# Minibinder design review: a Variovorax magnesium transporter

The target is a magnesium transporter from Variovorax, possibly just one domain of it.

Target sequence: MKPPVAPEPLNPSQIELVLELLALRQLAPQETAAKFDRLTQVGVFSEAQQEAIEILFALDEDEIPDALFDFADDDARNLVRDALPHEARLSFVTR

Starting binder sequence: SSEAQARRNAEALLEYARIRVERQPGVRLTMEVRRIRPVRDERGRLVRVVEVTVTFRFPDRPPEVDEFVVALRAFREFRRLLIERLQ

Co-folded model of the target and the binder:
């Protein structure tokens, strides 16, 4: 299985928005979809980034931490590490 | 993840698909999640599939109803199929 298309990495501001969308999804799925659509329409995410975020939203919850870390640029990876559950943060220590 | 969490995840993906498809003029979709159930994939791992009924509503012809069984990982393929149906 080939790896996912290498998307344009997400910067820290973009990662914060993705984390907000993930949290909102657990409370208001329809509002989440509308917010993501609005963000893409105003140009917050490139088309490649939009595709990566769609892939992320299609994953099982236990797969999301690794994928989000891989999609983040170097500057954003500490933010991803800090925002995730402690157990998931331990899995990122050696990466 | 719990079944309730999986349902919320599926609802977000389905709503996003509706928004994207409805960008095309003259069509509206109604999607009804009928069931989310576990299945085993080729490697024996438990994955969830969503059984969904889609009603395509057109301004000048009768609505069309179709049923899909969609693994969440195949969501982008499902969205593409919906768009292609309207071509």
């Amino acid at each position: 299985m080939k790896p996912p298309v290498a998307p344009e990495p997400l910067n820290p501001s973009q990662i914060e928005l993705v984390l907000e969308l993930l949290a909102l999804r657990q409370l208001a799925p329809q509002e989440t979809a509308a917010k993501f659509d609005r963000l893409t329409q105003v140009g917050v995410f490139s088309e490649a980034q939009q595709e990566a975020i769609e892939i992320l939203f299609a994953l099982d919850e236990d797969e999301i931490p690794d994928a989000l870390f891989d999609f983040a640029d170097d500057d954003a990876r500490n933010l991803v590490r800090d925002a995730l559950p402690h157990e998931a943060r331990l899995s990122f220590v050696t990466r | 993840s719990s079944e309730a969490q999986a349902r919320r995840n599926a609802e977000a993906l389905l709503e996003y698909a509706r928004i994207r498809v409805e960008r095309q003029p003259g069509v509206r979709l109604t999607m009804e999640v009928r069931r989310i159930r576990p299945v085993r994939d080729e490697r024996g791992r438990l994955v969830r599939v969503v059984e969904v009924t889609v009603t395509f509503r057109f301004p000048d012809r009768p609505p069309e109803v179709d049923e899909f069984v969609v693994a969440l990982r195949a969501f982008r393929e499902f969205r593409r199929l919906l768009i292609e149906r309207l071509q």

All structures and binding outcomes here are computed, and none is measured.

## L13Y

Calculations indicate that L13Y strongly disfavors complex formation relative to the starting design, which remains the parent. Leu13, on the binder's first helix, rests against target Phe57 and Ala58, whereas the mutant cannot be placed reliably on the target. A longer, hydroxyl-bearing ring probably fits this nonpolar patch less well.

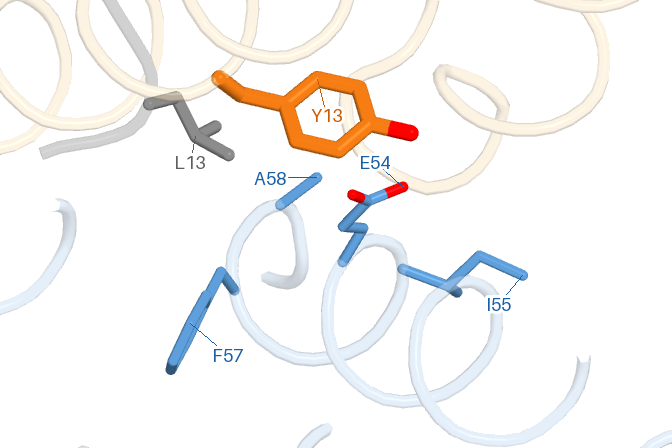
L13Y, with the old side chain in gray, the new one in orange, and target Glu54, Ile55, Phe57 and Ala58 in blue. Dashes in these pictures mark polar contacts in a single prediction; some don't hold up in repeat predictions, and the text doesn't count them.

## E15D

Benchmarked against the parent, the E15D mutant ranks far lower for predicted binding. Binder Glu15 reaches from the first helix to target Gln30 and Ala33. Aspartate keeps the charge but is one methylene shorter, and no dependable complex emerges. Lost reach or aspartate's poorer helix propensity could be responsible.

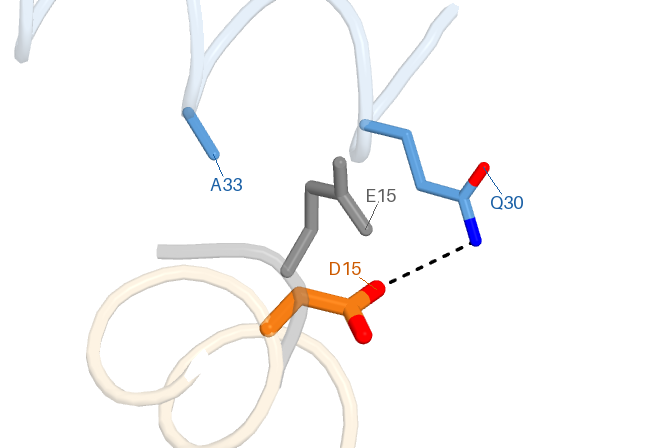
E15D beside target Gln30 and Ala33.

## Y16I

With Y16I, predicted binding comes out much weaker than for the parent. Tyr16, on the binder's first helix, lies against target Phe36, Asp37 and Glu54 and hydrogen bonds to Glu54. The mutant's position is uncertain, suggesting that a short, branched side chain cannot cover the surface that the ring spans.

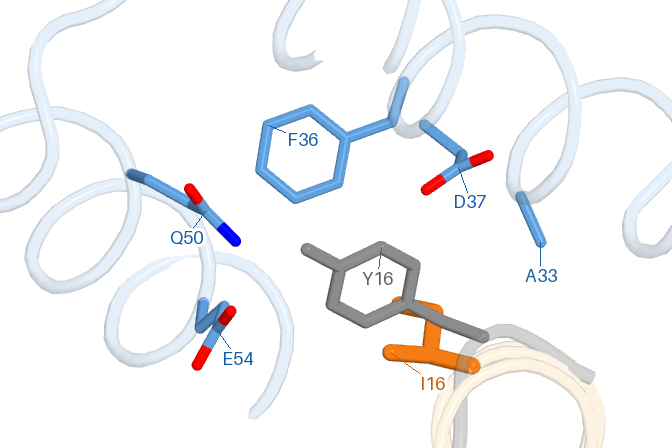
Y16I overlaid on the parent's pose, near target Phe36, Asp37 and Glu54.

## F68Y

Following F68Y, the binder is predicted to bind more strongly, and this mutant becomes the parent. Position 68 lies on the binder's third strand, where neither ring makes lasting contact with the target. New contacts appear elsewhere: binder Asn9 hydrogen bonds to the backbone of target Leu59, binder Arg23 hydrogen bonds to target Gln41, and binder Leu72 meets target Ala58. The added hydroxyl may act indirectly, adjusting how the binder sits.

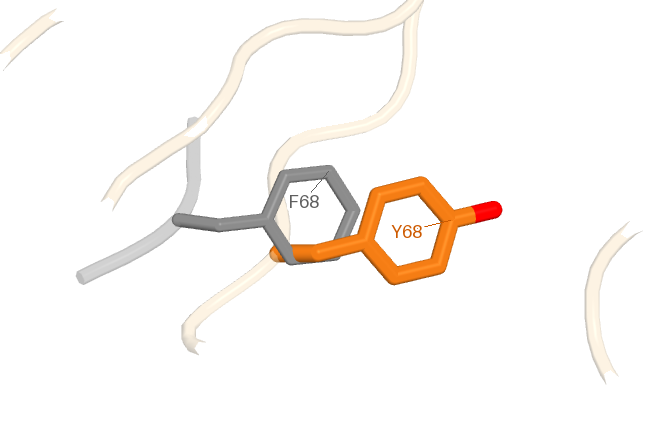
F68Y, with no target residue near enough to draw.

## A12G

Bearing A12G, the binder is expected to bind less strongly than the F68Y parent. Ala12, on the binder's first helix, nestles against target Arg25 and Pro29, while glycine only grazes target Pro29 and Ala33. Binder Tyr16 and Arg20 gain polar contacts with target Glu54, but binder Arg23, Leu72 and Arg76 lose their links to target Gln41, Ala58 and Glu47, respectively. Removing the methyl group likely loosens both the packing and the helix.

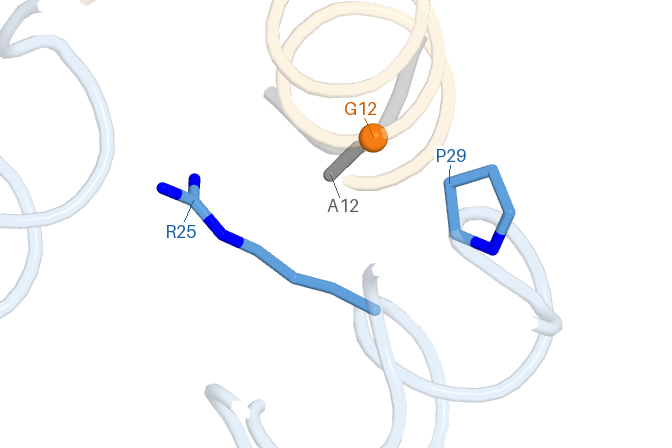
A12G beside target Arg25 and Pro29.

## R23N

As for R23N, the binder ends up with far worse predicted binding. Arg23, on the binder's first helix, forms a salt bridge with target Asp37 and a hydrogen bond with target Gln41. The mutant has no well-defined binding mode. Neutral asparagine cannot supply the salt bridge and is probably too short to reach these partners.

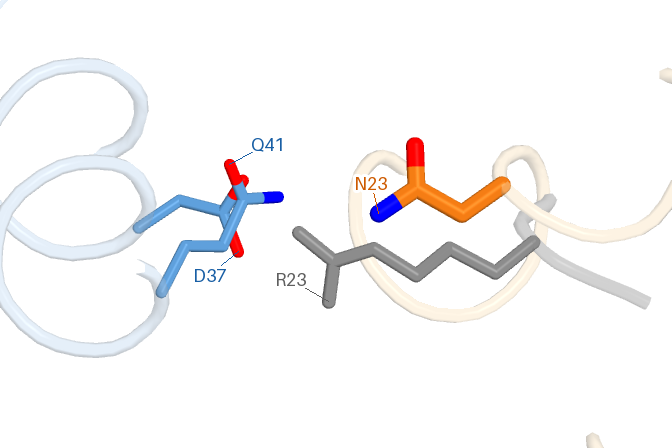
R23N with target Asp37 and Gln41.

## E11M

The calculations show E11M heavily disfavoring complex formation. Binder Glu11, on the first helix, touches target Pro29, and the methionine mutant yields no trustworthy placement. That contact does not explain the loss, since methionine could also lie against a proline. Glutamate's charge may matter to the binder's own helix.

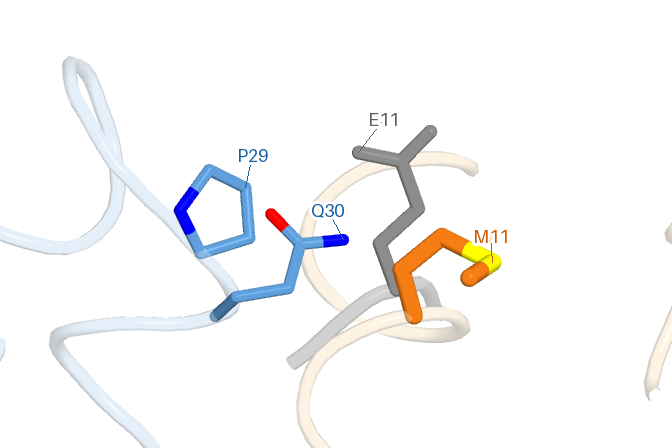
E11M superimposed on the parent's pose, beside target Pro29 and Gln30.

## A12I

Compared with the parent, the A12I mutant ranks higher for computed binding, making F68Y+A12I the new parent. Binder Ile12 keeps alanine's contacts with target Arg25 and Pro29 and extends to target Thr32, Ala33 and Phe57. Binder Asn9 loses its hydrogen bond to target Arg25, apparently an affordable cost. The progression from glycine through alanine to isoleucine suggests a hollow that rewards nonpolar bulk.

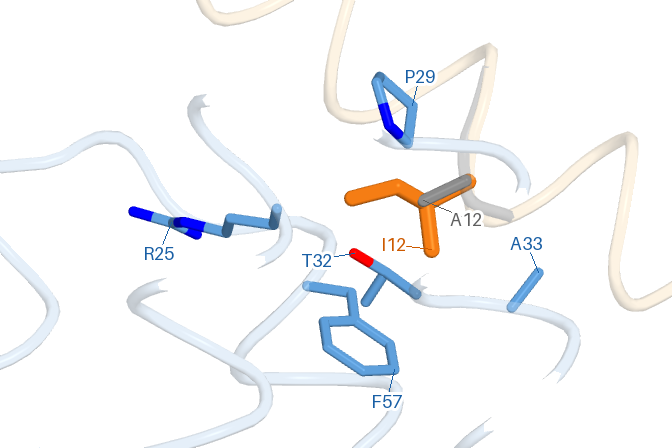
A12I among target Arg25, Pro29, Thr32, Ala33 and Phe57.

## R37Y

With R37Y, modelled binding comes out about equal to the parent's, and the mutation is not kept. Neither arginine nor tyrosine at this site on the binder's first strand engages the target consistently. A salt bridge appears between binder Arg48 and target Asp60, without evident net benefit.

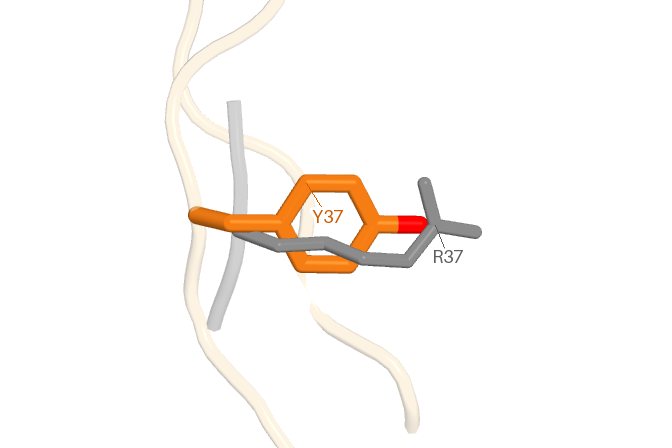
R37Y on the binder, with no target residue within drawing range.

## V33I

After V33I, the binder is predicted to bind about as strongly as before, so the parent stands. This position is also on the binder's first strand and has no persistent target contact in either form. Both residues are β-branched and suit a strand, which may explain the tolerance.

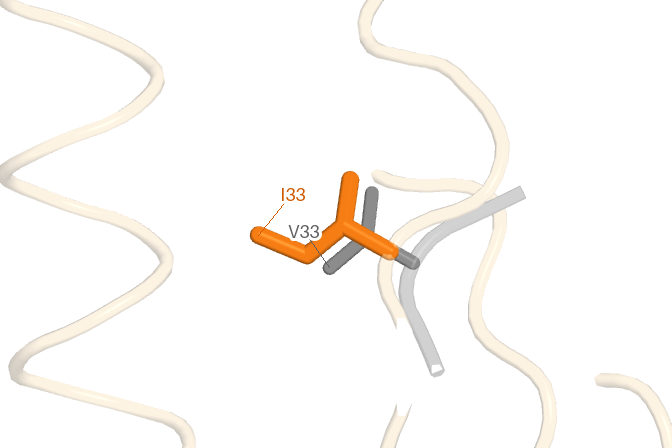
V33I, with no target residue close enough to show.

## R43N

Carrying R43N, the binder is expected to bind far less strongly. Arg43 sits in a binder loop with no regular partner on the target, yet the mutant cannot be positioned with confidence. The contacts do not explain this result.

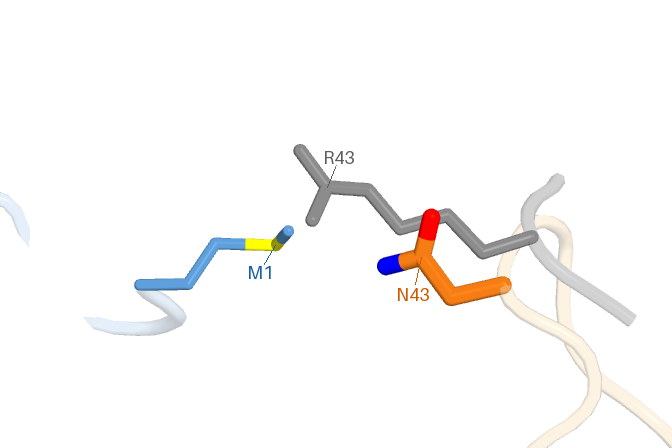
R43N laid onto the parent's pose, with target Met1.

## I19H

With I19H, the binder ends up binding much worse in the predictions. Ile19, on the binder's first helix, covers target Ala33, Ala34 and Asp37, while the histidine mutant gives no convincing complex. The adjacent alanines offer a small nonpolar surface that plausibly suits an aliphatic side chain better than a polar imidazole.

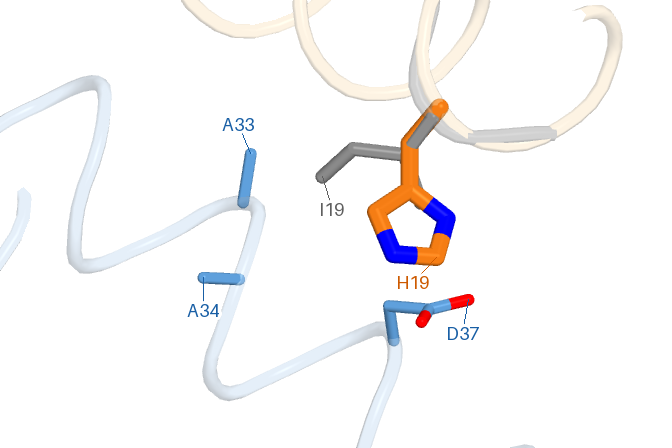
I19H overlaid on the parent's pose, near target Ala33, Ala34 and Asp37.

## L13Y

Calculations indicate that L13Y, now made on the F68Y+A12I parent, again strongly disfavors complex formation. Binder Tyr13 retains leucine's contacts with target Phe57 and Ala58 and adds hydrogen bonds to the backbone of target Glu54 and Ala58. However, binder Asn9 and Arg23 lose their hydrogen bonds to target Leu59 and Gln41, respectively, and binder Leu72 leaves target Ala58. The larger ring seems to win local bonds at the expense of the wider fit.

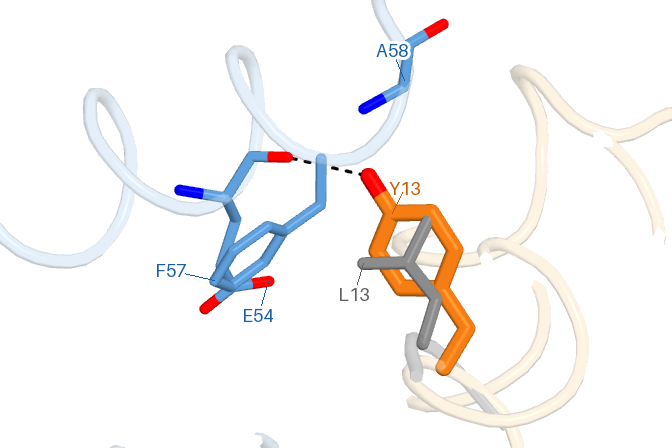
L13Y beside target Glu54, Phe57 and Ala58.

## Q5E

Set against the parent, the Q5E mutant ranks far lower for predicted binding. Gln5, early in the binder's first helix, only brushes target Arg25 and Glu61, and the mutant's bound arrangement is unresolved. Glutamate has nearly the same shape as glutamine, so repulsion from target Asp60 and Glu61 is a plausible cause.

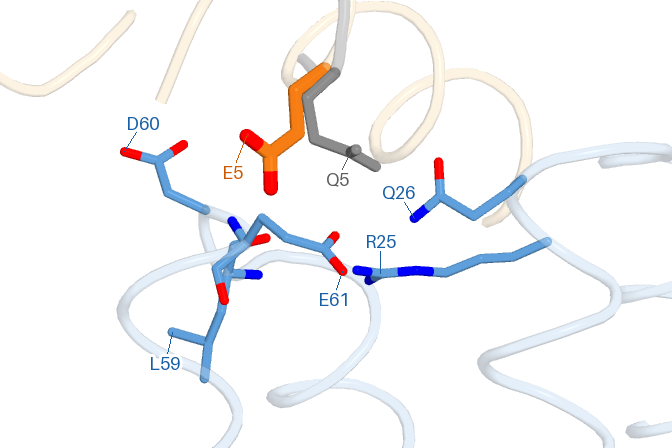
Q5E superimposed on the parent's pose, near target Arg25, Asp60 and Glu61.

## N9W

With N9W, computed binding comes out far weaker than for the parent. Asn9, on the binder's first helix, hydrogen bonds to the backbone of target Phe57 and Leu59 and sits against Phe57. No reliable complex is found with tryptophan, which probably crowds this close approach and cannot reproduce the small amide's bonding.

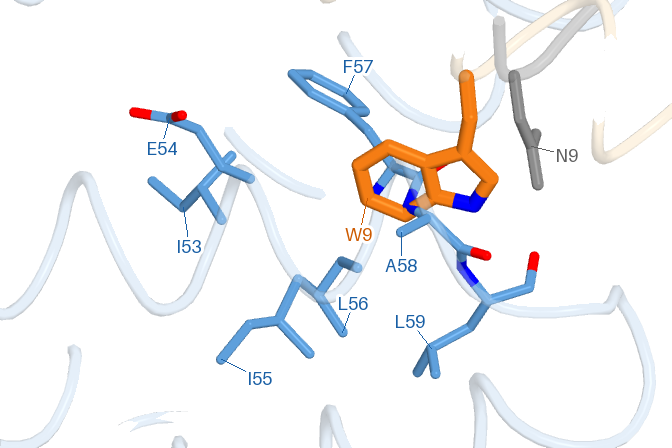
N9W laid onto the parent's pose, with target Ile53 through Leu59.

## R76L

Following R76L, the binder is predicted to bind much more weakly. Arg76, on the binder's second helix, forms salt bridges with target Glu47 and Glu54 and lies alongside target Glu51. The mutant finds no clear seat on the target, likely because leucine offers this acidic cluster neither charge nor hydrogen bonds.

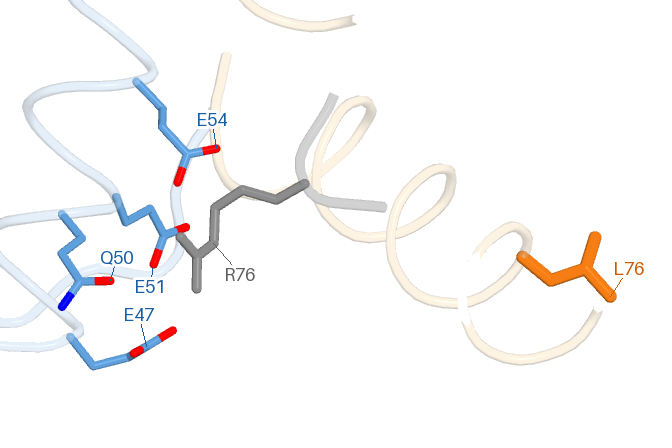
R76L overlaid on the parent's pose, near target Glu47, Gln50, Glu51 and Glu54.

## N9R

Bearing N9R, the binder is expected to bind far less strongly. Binder Arg9 forms a salt bridge with target Asp60, hydrogen bonds to the backbone of target Ala58 and touches target Leu59, but asparagine's bonds to the backbone of target Phe57 and Leu59 disappear. Binder Arg8 and Arg23 also lose hydrogen bonds to target Gln26 and Gln41, respectively, and binder Ile12 parts from target Ala33. As with tryptophan, the side chain appears too large for the site.

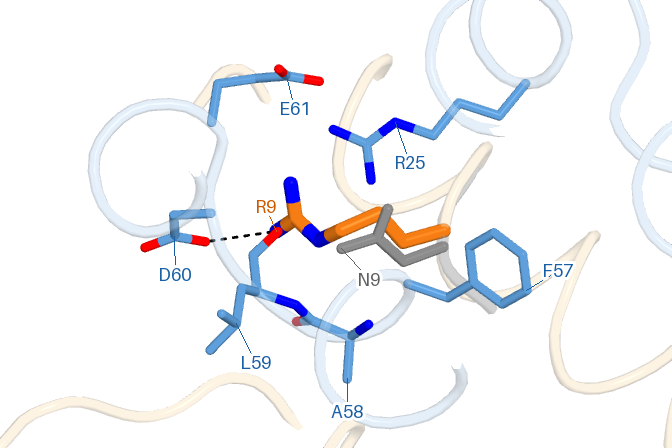
N9R with target Arg25 and Phe57 through Glu61.

## F68Y+A12I

The best design of the series is F68Y+A12I, which ranks far above the start for predicted binding and has a confidently modelled interface.

Final binder sequence: SSEAQARRNAEILLEYARIRVERQPGVRLTMEVRRIRPVRDERGRLVRVVEVTVTFRFPDRPPEVDEYVVALRAFREFRRLLIERLQ

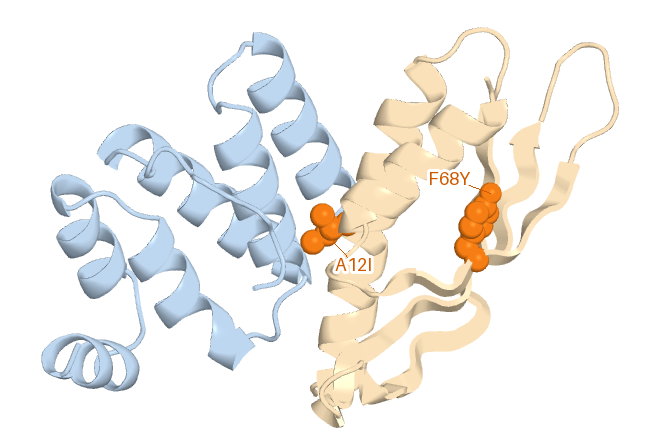
The whole final complex, with the target in pale blue, the binder in pale orange, and the F68Y+A12I side chains as orange spheres.

## What the predictions favor

The binder's first helix carries most of the modelled interface. The predictions favor aliphatic side chains at Ile12, between target Pro29 and Phe57, at Leu13, against target Phe57 and Ala58, and at Ile19, over target Ala33 and Ala34. They also favor the aromatic binder Tyr16 beside target Phe36, and the small amide of binder Asn9 bonding to the target backbone.

Around this core, the target's acidic residues appear to want long, positive side chains. Binder Arg23 pairs with target Asp37, and binder Arg76 with target Glu47 and Glu54. Binder Arg73 and Arg79 bridge to target Glu63 and Glu54, respectively, though neither is varied here. Off the interface, tyrosine is preferred to phenylalanine at binder position 68.

Within the binder, the predictions argue against large residues at position 9, glycine at 12, polar rings at 13 and 19, a negative charge at 5, and shorter side chains at 15, 16, 23 and 76. Binder Glu11 and Arg43 are also best kept, for reasons the contacts leave unclear. An added hydrogen bond or salt bridge is not expected to help if it unsettles the rest of the interface.